# Side-chain changes in a nanobody against a Pseudomonas DUF7683 protein

Target, from a Pseudomonas DUF7683 domain-containing protein: MKYIIEAFDKKTEFLAFKVNLPDGYDSQLAQIMKWTLLPRGGEGYNMTMDQIAAIEVIAGRPFYDDAHIFQITSKA

Starting nanobody (VHH): QVQLVESGGGLVQAGGSLRLSCAASGSGFIIEYVGWYRQAPGKQRDFLAVIQLGGSTVYADSVKGRFTISRDNAKNTAYLQMNSLKVEDTAVYYCAAIAIGLVRKFYWGQGTQVTVSS

Predicted structure:
């Protein structure tokens, strides 16, 4: 499963940018997101600041800013 | 300004153990998350483990059951206990942290070498 962080501009609501997450962290992402079932693909999930911070550590770089709304999505 | 300093690396025989430390220095911040990474020569830097302020942890599958992350908030220090070490664990180990002071910022340590001999 491929996981992608999508950033939407707060004012326009358009997708502004994406961050691809490294492969192989399905169970870790499920733990952070508190998913009881792994995503099937296409679902978007809002994240809390604690969840964003944990995912930034997995990504190995910061991506958060206060001008965007962030979701984690999945693709098969 | 936060500085992260790793220590505890060195040479160890396969099957052995090492404990790495990541000490955060500075003032006026709270360490929200601490993570550990490693990088072998010619490879990309790999995530190993992360621990949040409240003690919740996440591990990469490759080290689950062998490595344990912990933190001592009074000392602003995180630890990586590495057991059952293998030659393939040879790498430079880096800590990283997300610290909140006036701004929220991601910090890297400078790394510590771990060498596992057969």
């Amino acid at each position: 499963m491929k996981y992608i962080i999508e950033a939407f501009d707060k004012k326009t609501e358009f997708l502004a940018f994406k961050v691809n997450l490294p492969d192989g962290y399905d169970s870790q992402l499920a733990q952070i997101m508190k998913w009881t079932l792994l995503p099937r693909g296409g679902e978007g999930y809002n994240m809390t600041m604690d969840q964003i911070a944990a995912i930034e550590v997995i990504a190995g770089r910061p991506f958060y800013d206060d001008a965007h709304i962030f979701q984690i999505t999945s693709k098969a | 300004q936060v500085q992260l300093v790793e220590s505890g690396g060195g040479l160890v025989q396969a099957g052995g153990s090492l404990r790495l430390s990541c000490a955060a220095s500075g003032s006026g911040f709270i360490i929200e998350y601490v993570g550990w990474y490693r990088q072998a020569p010619g490879k990309q830097r790999d995530f190993l483990a992360v621990i949040q302020l409240g003690g919740s942890t996440v591990y990469a599958d490759s080290v689950k059951g062998r490595f344990t992350i912990s933190r001592d908030n009074a000392k602003n220090t995180a630890y990586l206990q590495m057991n059952s070490l293998k030659v393939e664990d040879t790498a430079v180990y880096y800590c990283a942290a997300i610290a909140i002071g006036l701004v929220r910022k991601f910090y890297w340590g400078q790394g510590t070498q771990v060498t596992v001999s057969s």

The site is a largely helical patch of the target. In the starting design, binder Y37, F47 and F106 gather around target V57, binder Y33 rests against target A53, and binder R104 forms a salt bridge with target E56.

Every structure and binding effect here is computed, not measured. Numbering is sequential along each chain, with no antibody scheme. All changes are to the binder, each variant being built on the running best and compared with it.

## Y33R/Y59H/F106P

What affinity change is expected for Y33R/Y59H/F106P?

Result: A large predicted decrease. Y33 in CDR1 loses the ring that meets target A53, and F106 in CDR3 the ring that meets target V57 and P62. Y59 in CDR2 has no lasting contact. The variant cannot be placed reliably, and no single change can be blamed.

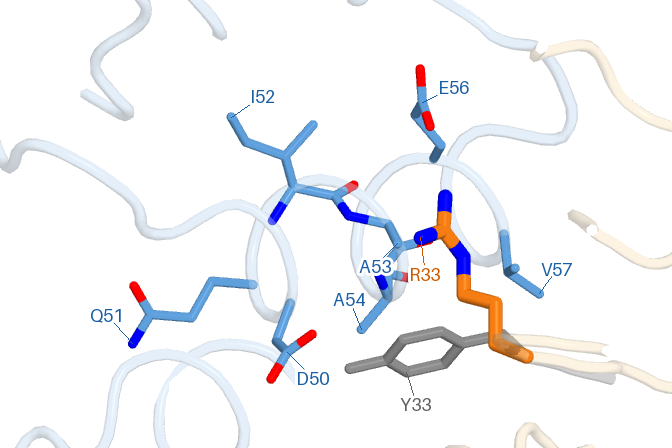
Y33R overlaid on the earlier pose near target D50, A53 and V57, with the old side chain gray, the new one orange and target residues blue. In every panel, a dashed line is a polar contact in that particular model; the description keeps to bonds found in a majority of the models.

## Y33N

Should I expect Y33N to bind better or worse than the running best?

Result: Much worse, by prediction. No dependable pose remains. Small, polar asparagine is probably a poor substitute for tyrosine against the methyl group of target A53.

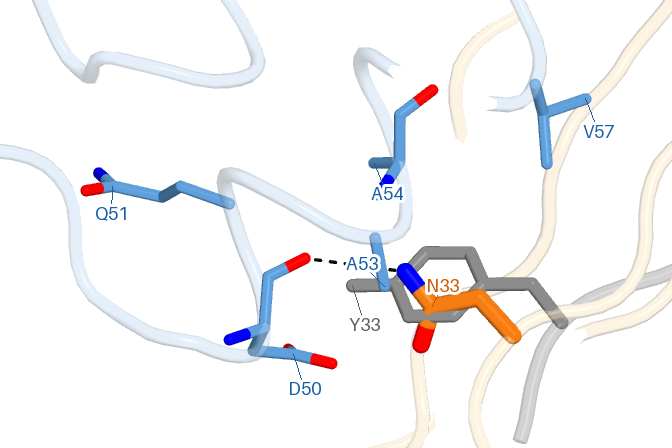
Y33N near target D50, A53 and A54.

## R104P

How does R104P affect the thermodynamic favourability of binding?

Result: It drops sharply in the model. Proline cannot make this CDR3 arginine's salt bridge with target E56, and it also constrains the backbone. Either could explain why the pose becomes uncertain.

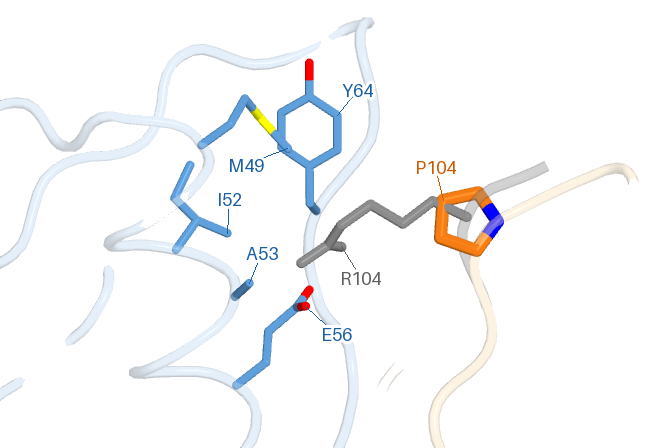
R104P near target M49, E56 and Y64.

## E32D/Y33P/F106K

What is the expected affinity change for E32D/Y33P/F106K?

Result: A large computed decrease. E32 in CDR1 only grazes target M49, but the other changes remove the rings against target A53, V57 and P62. Lysine plausibly suits that nonpolar surface badly, though the three effects cannot be separated. No clear pose emerges.

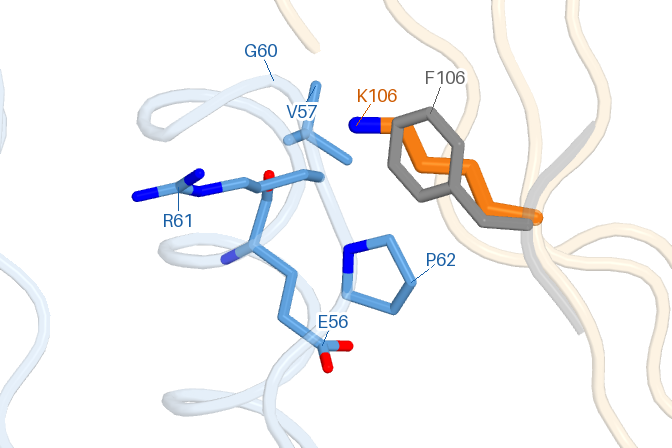
F106K overlaid on the earlier pose near target V57, G60 and P62.

## F106M

I'm deciding whether to order F106M. Would it bind better or worse?

Result: Worse; predicted binding drops. Methionine keeps phenylalanine's contact with target V57 but trades target P62 for G60. Aromatic rings stack well against proline, which suggests that a flexible hydrophobic chain is only a partial replacement.

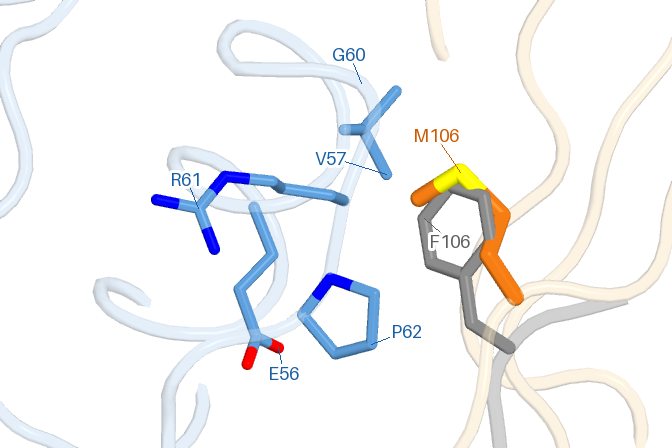
F106M near target V57, G60 and P62.

## Y33V/V58T/F106D

How is the favourability of binding affected by Y33V/V58T/F106D?

Result: It goes far down in the prediction, with no trustworthy pose. Valine shrinks the side chain facing target A53, while V58 in CDR2 has no stable contact to lose. Aspartate in place of the ring against target V57 and P62 is a plausible culprit, but is not tested alone.

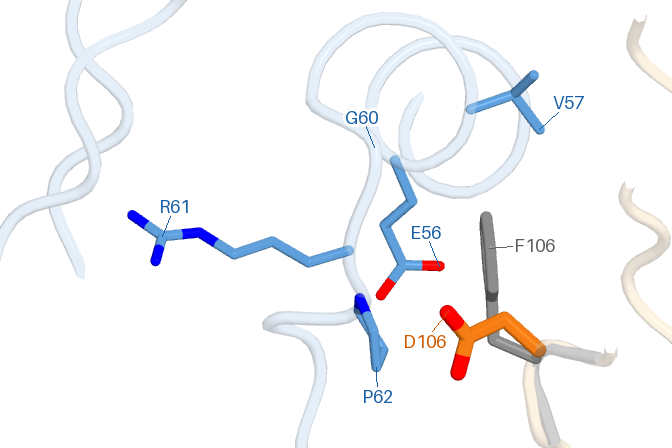
F106D overlaid on the earlier pose near target E56, V57 and P62.

## L53R

What affinity change is expected for L53R?

Result: A large predicted increase. Neither leucine nor arginine at this CDR2 position touches the target consistently, so direct contacts do not explain the gain. L53R is carried forward in the new running best.

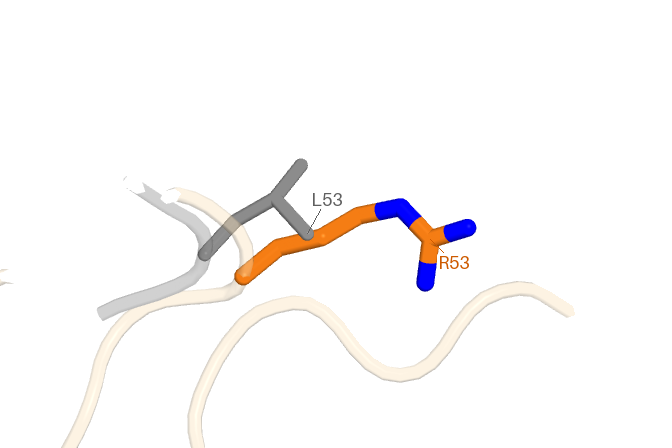
L53R, with no target residue close enough to be drawn.

## I98Y

Is I98Y likely to bind better or worse than the running best?

Result: Much worse, according to the model. I98 in CDR3 fits against target A53 and V57. The longer tyrosine may crowd this helix face, and the complex loses its defined pose.

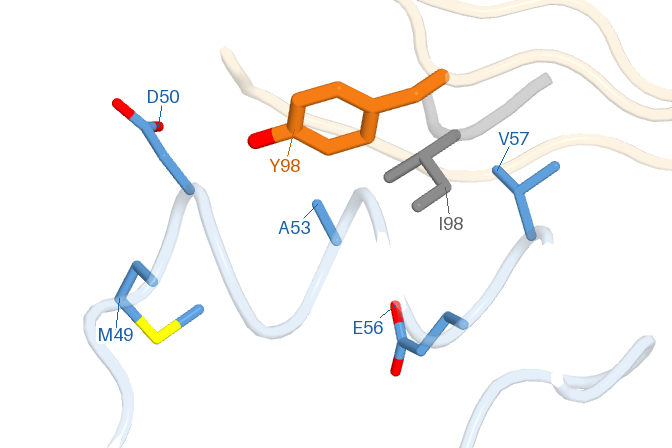
I98Y near target A53, E56 and V57.

## Y33K/Q52H/V58Y

What does Y33K/Q52H/V58Y do to the favourability of binding?

Result: It falls steeply, as computed. In the running best, Y33 hydrogen-bonds to the backbone of target D50 and covers target A53 and A54. In CDR2, Q52 brushes target D50, and V58 now lies against target Q28 and I32. Altering all three leaves no reliable pose and no way to apportion the loss.

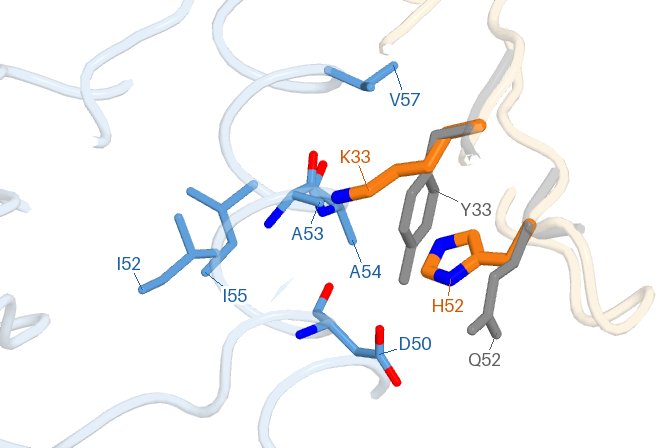
Y33K and Q52H overlaid on the earlier pose near target D50, A53 and A54.

## Y33F/G54D/V103E

What is the expected affinity change for Y33F/G54D/V103E?

Result: A large predicted decrease. Phenylalanine still lies against target D50, A53 and A54, but lacks the hydroxyl for the hydrogen bond. Positions 54 in CDR2 and 103 in CDR3 make no regular contact before or after. Their added negative charge may be unwelcome at a site containing target D50 and E56, but the cause is unresolved.

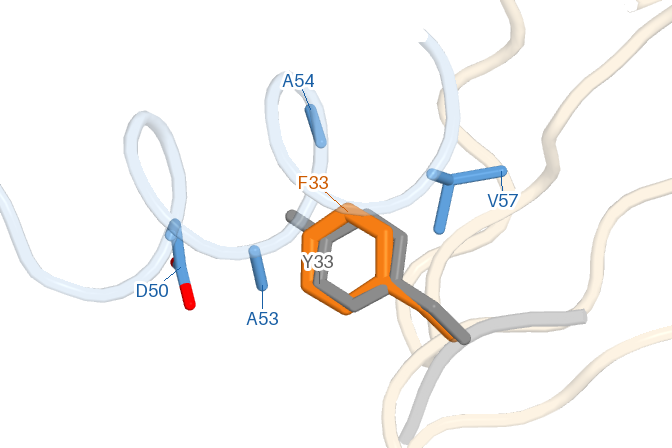
Y33F near target D50, A53 and A54.

## G35E/V50F/T57V

If I order G35E/V50F/T57V, should I expect better or worse binding?

Result: Far worse in the model, which finds no settled pose. G35 in CDR1 skims target V57, and V50 in CDR2 presses against it, so enlarging both may overfill the space. T57 in CDR2 bonds to target Q31 through its backbone, which valine could in principle still do.

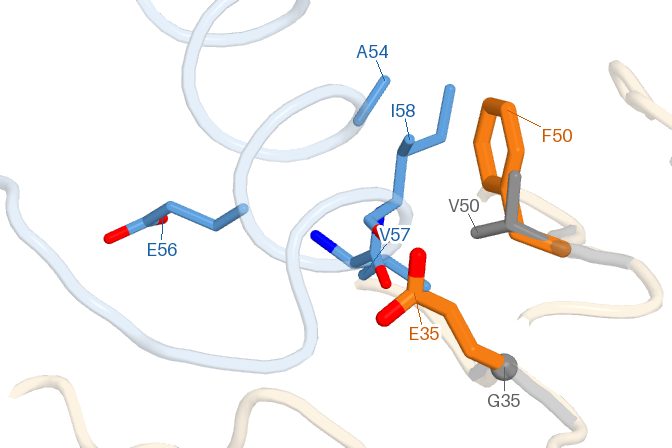
G35E and V50F overlaid on the earlier pose near target A54, V57 and I58.

## V50D

How does V50D affect the thermodynamic favourability of binding?

Result: It is predicted to go down greatly. Aspartate replaces a hydrophobic contact with target V57, and the pose becomes unreliable. Burying a charge against valine probably costs hydration and returns little.

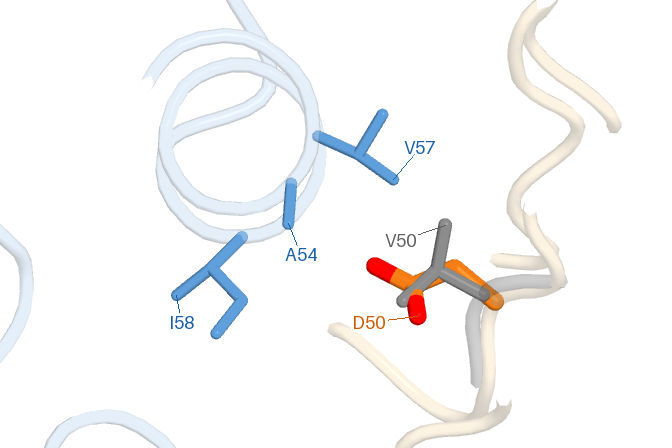
V50D overlaid on the earlier pose near target A54, V57 and I58.

## G35S

What affinity change is expected for G35S?

Result: A large computed decrease. Glycine only just reaches target V57, yet even serine leaves the binder without a clear placement. The likely lesson is that a light contact can mark a spot with no room for a side chain.

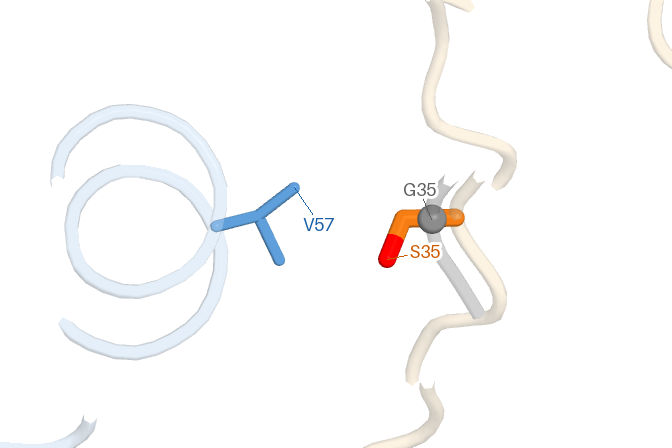
G35S beside target V57.

## R104P on the L53R background

With L53R in place, would R104P bind better or worse than the running best?

Result: Much worse, again by prediction. Here R104 both pairs with target E56 and leans against target Y64. Proline gives no dependable pose, so L53R does not appear to make this arginine dispensable.

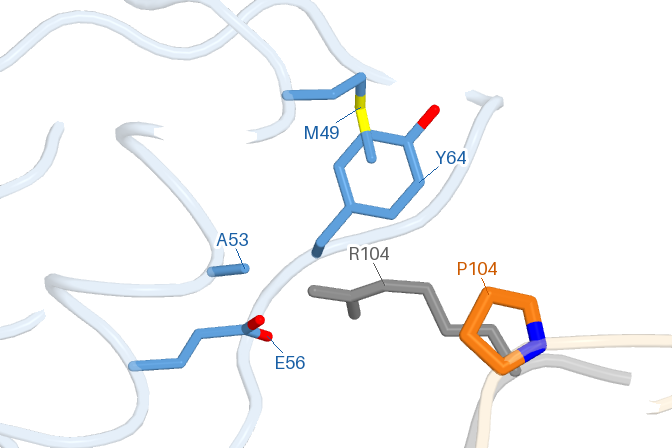
R104P overlaid on the earlier pose near target E56 and Y64.

## R104L

How is the favourability of binding affected by R104L?

Result: It drops sharply in the model, and the pose is again uncertain. Leucine lacks proline's backbone constraint but is equally unable to pair with target E56. Together, the two substitutions suggest that arginine's charge and reach are what matter.

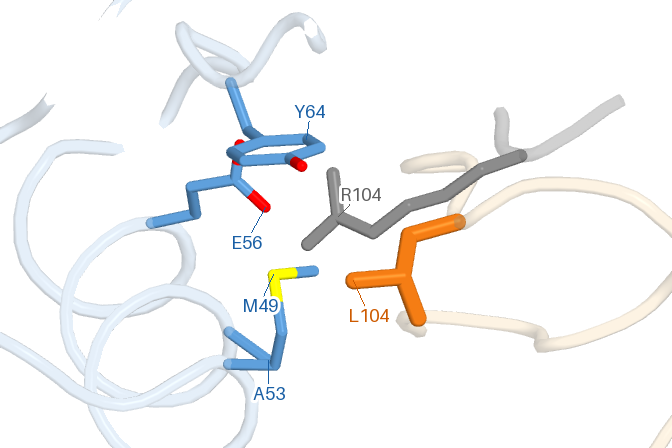
R104L near target M49, E56 and Y64.

## Y33W/V50F/R104H

What is the expected affinity change for Y33W/V50F/R104H?

Result: A large predicted decrease. Bulkier rings replace the side chains facing target A53 and V57, while short, mostly neutral histidine replaces the partner of target E56. Any of these could account for the lack of a reliable pose.

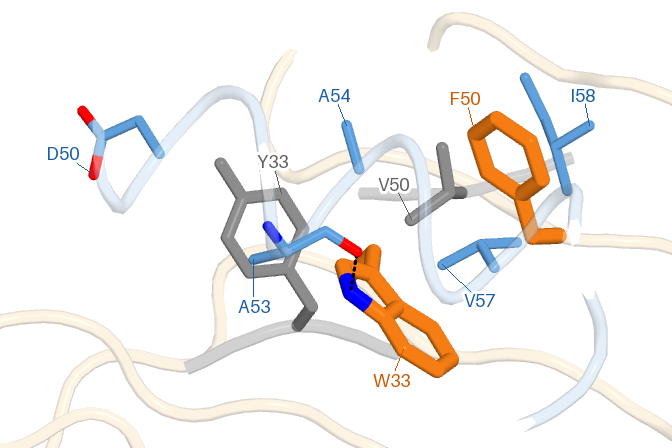
Y33W and V50F near target A53, A54 and V57.

## Y33R/Q52K/F106Q

I'm considering Y33R/Q52K/F106Q. Would it bind better or worse?

Result: Far worse, as computed. Two positive charges near target D50 might look attractive, but the variant also gives up the rings covering target A53 and A54 and target V57, G60 and P62. No convincing pose is found, and the individual effects stay unknown.

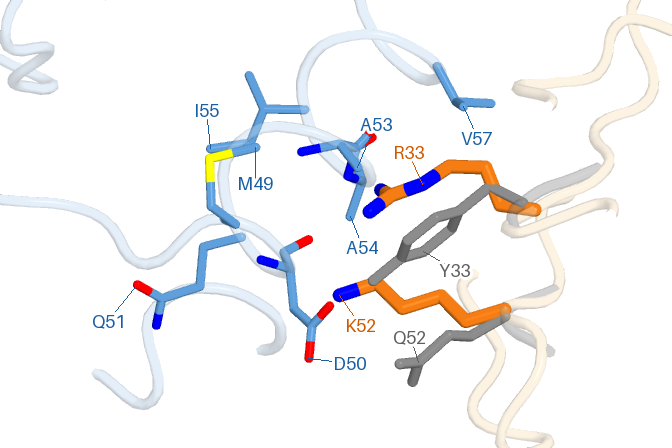
Y33R and Q52K overlaid on the earlier pose near target D50, A53 and A54.

## Y33V/T57A/I100V

How does Y33V/T57A/I100V affect the favourability of binding?

Result: It goes up in the prediction, and all three changes are carried forward. V33 keeps the contact with target A53 but loses target A54 and the hydrogen bond to target D50. Binder Q52 now bonds to that backbone, and both it and binder V50 reach target A54, perhaps using space the ring vacates.

Binder A57 retains the backbone bond to target Q31, and position 100 in CDR3 stays out of steady contact. Binder I98 loses target V57, and binder F106 loses target G60. No change earns the credit alone, but valine is evidently tolerated at 33, pointing to the other changes or their combination for the loss in Y33V/V58T/F106D.

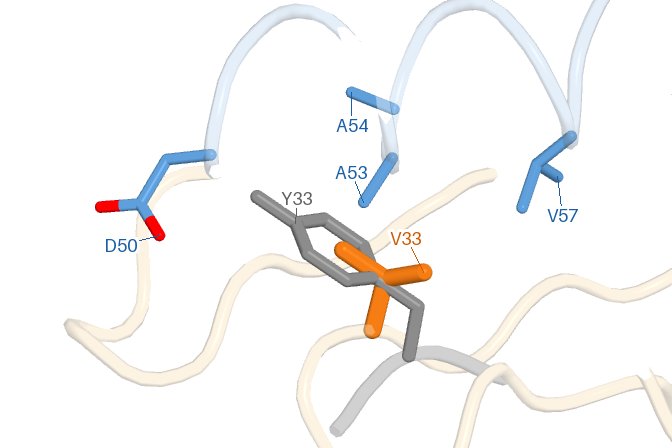
Y33V near target D50, A53 and A54.

## The final design

The overall best carries Y33V/L53R/T57A/I100V. It is predicted to bind far better than the start, with a confidently modelled interface.

Final sequence: QVQLVESGGGLVQAGGSLRLSCAASGSGFIIEVVGWYRQAPGKQRDFLAVIQRGGSAVYADSVKGRFTISRDNAKNTAYLQMNSLKVEDTAVYYCAAIAVGLVRKFYWGQGTQVTVSS

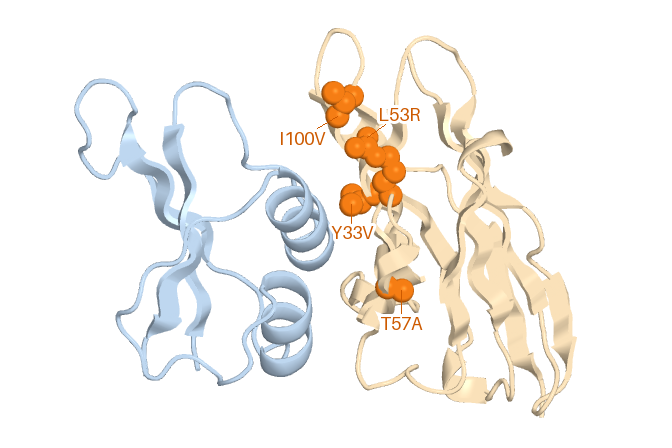
The whole final complex, target pale blue and binder pale orange, with side chains that differ from the start as orange spheres.

## What this target wants

The predictions favor a snug hydrophobic surround for target V57, supplied by binder Y37, F47, V50 and F106. Position 106 does better with phenylalanine, which also reaches target P62, than with methionine. Position 35 favors glycine, and 50 and 98 favor their branched aliphatic side chains. Facing target A53, position 33 accepts tyrosine or, alongside T57A/I100V, valine.

Around this core, the models favor arginine at 104 to pair with target E56, and arginine at 53 for reasons the contacts leave open. In the final model, binder Q52 hydrogen-bonds to the backbone of target D50, the backbones of binder A57 and Y59 bond to target Q31 and Q28, and binder V58 lies against target I32. These roles are not tested individually.

The predictions argue against removing the charge at 104, adding bulk at 35 or 98, putting an acid at 50, or placing a small polar residue such as asparagine at 33.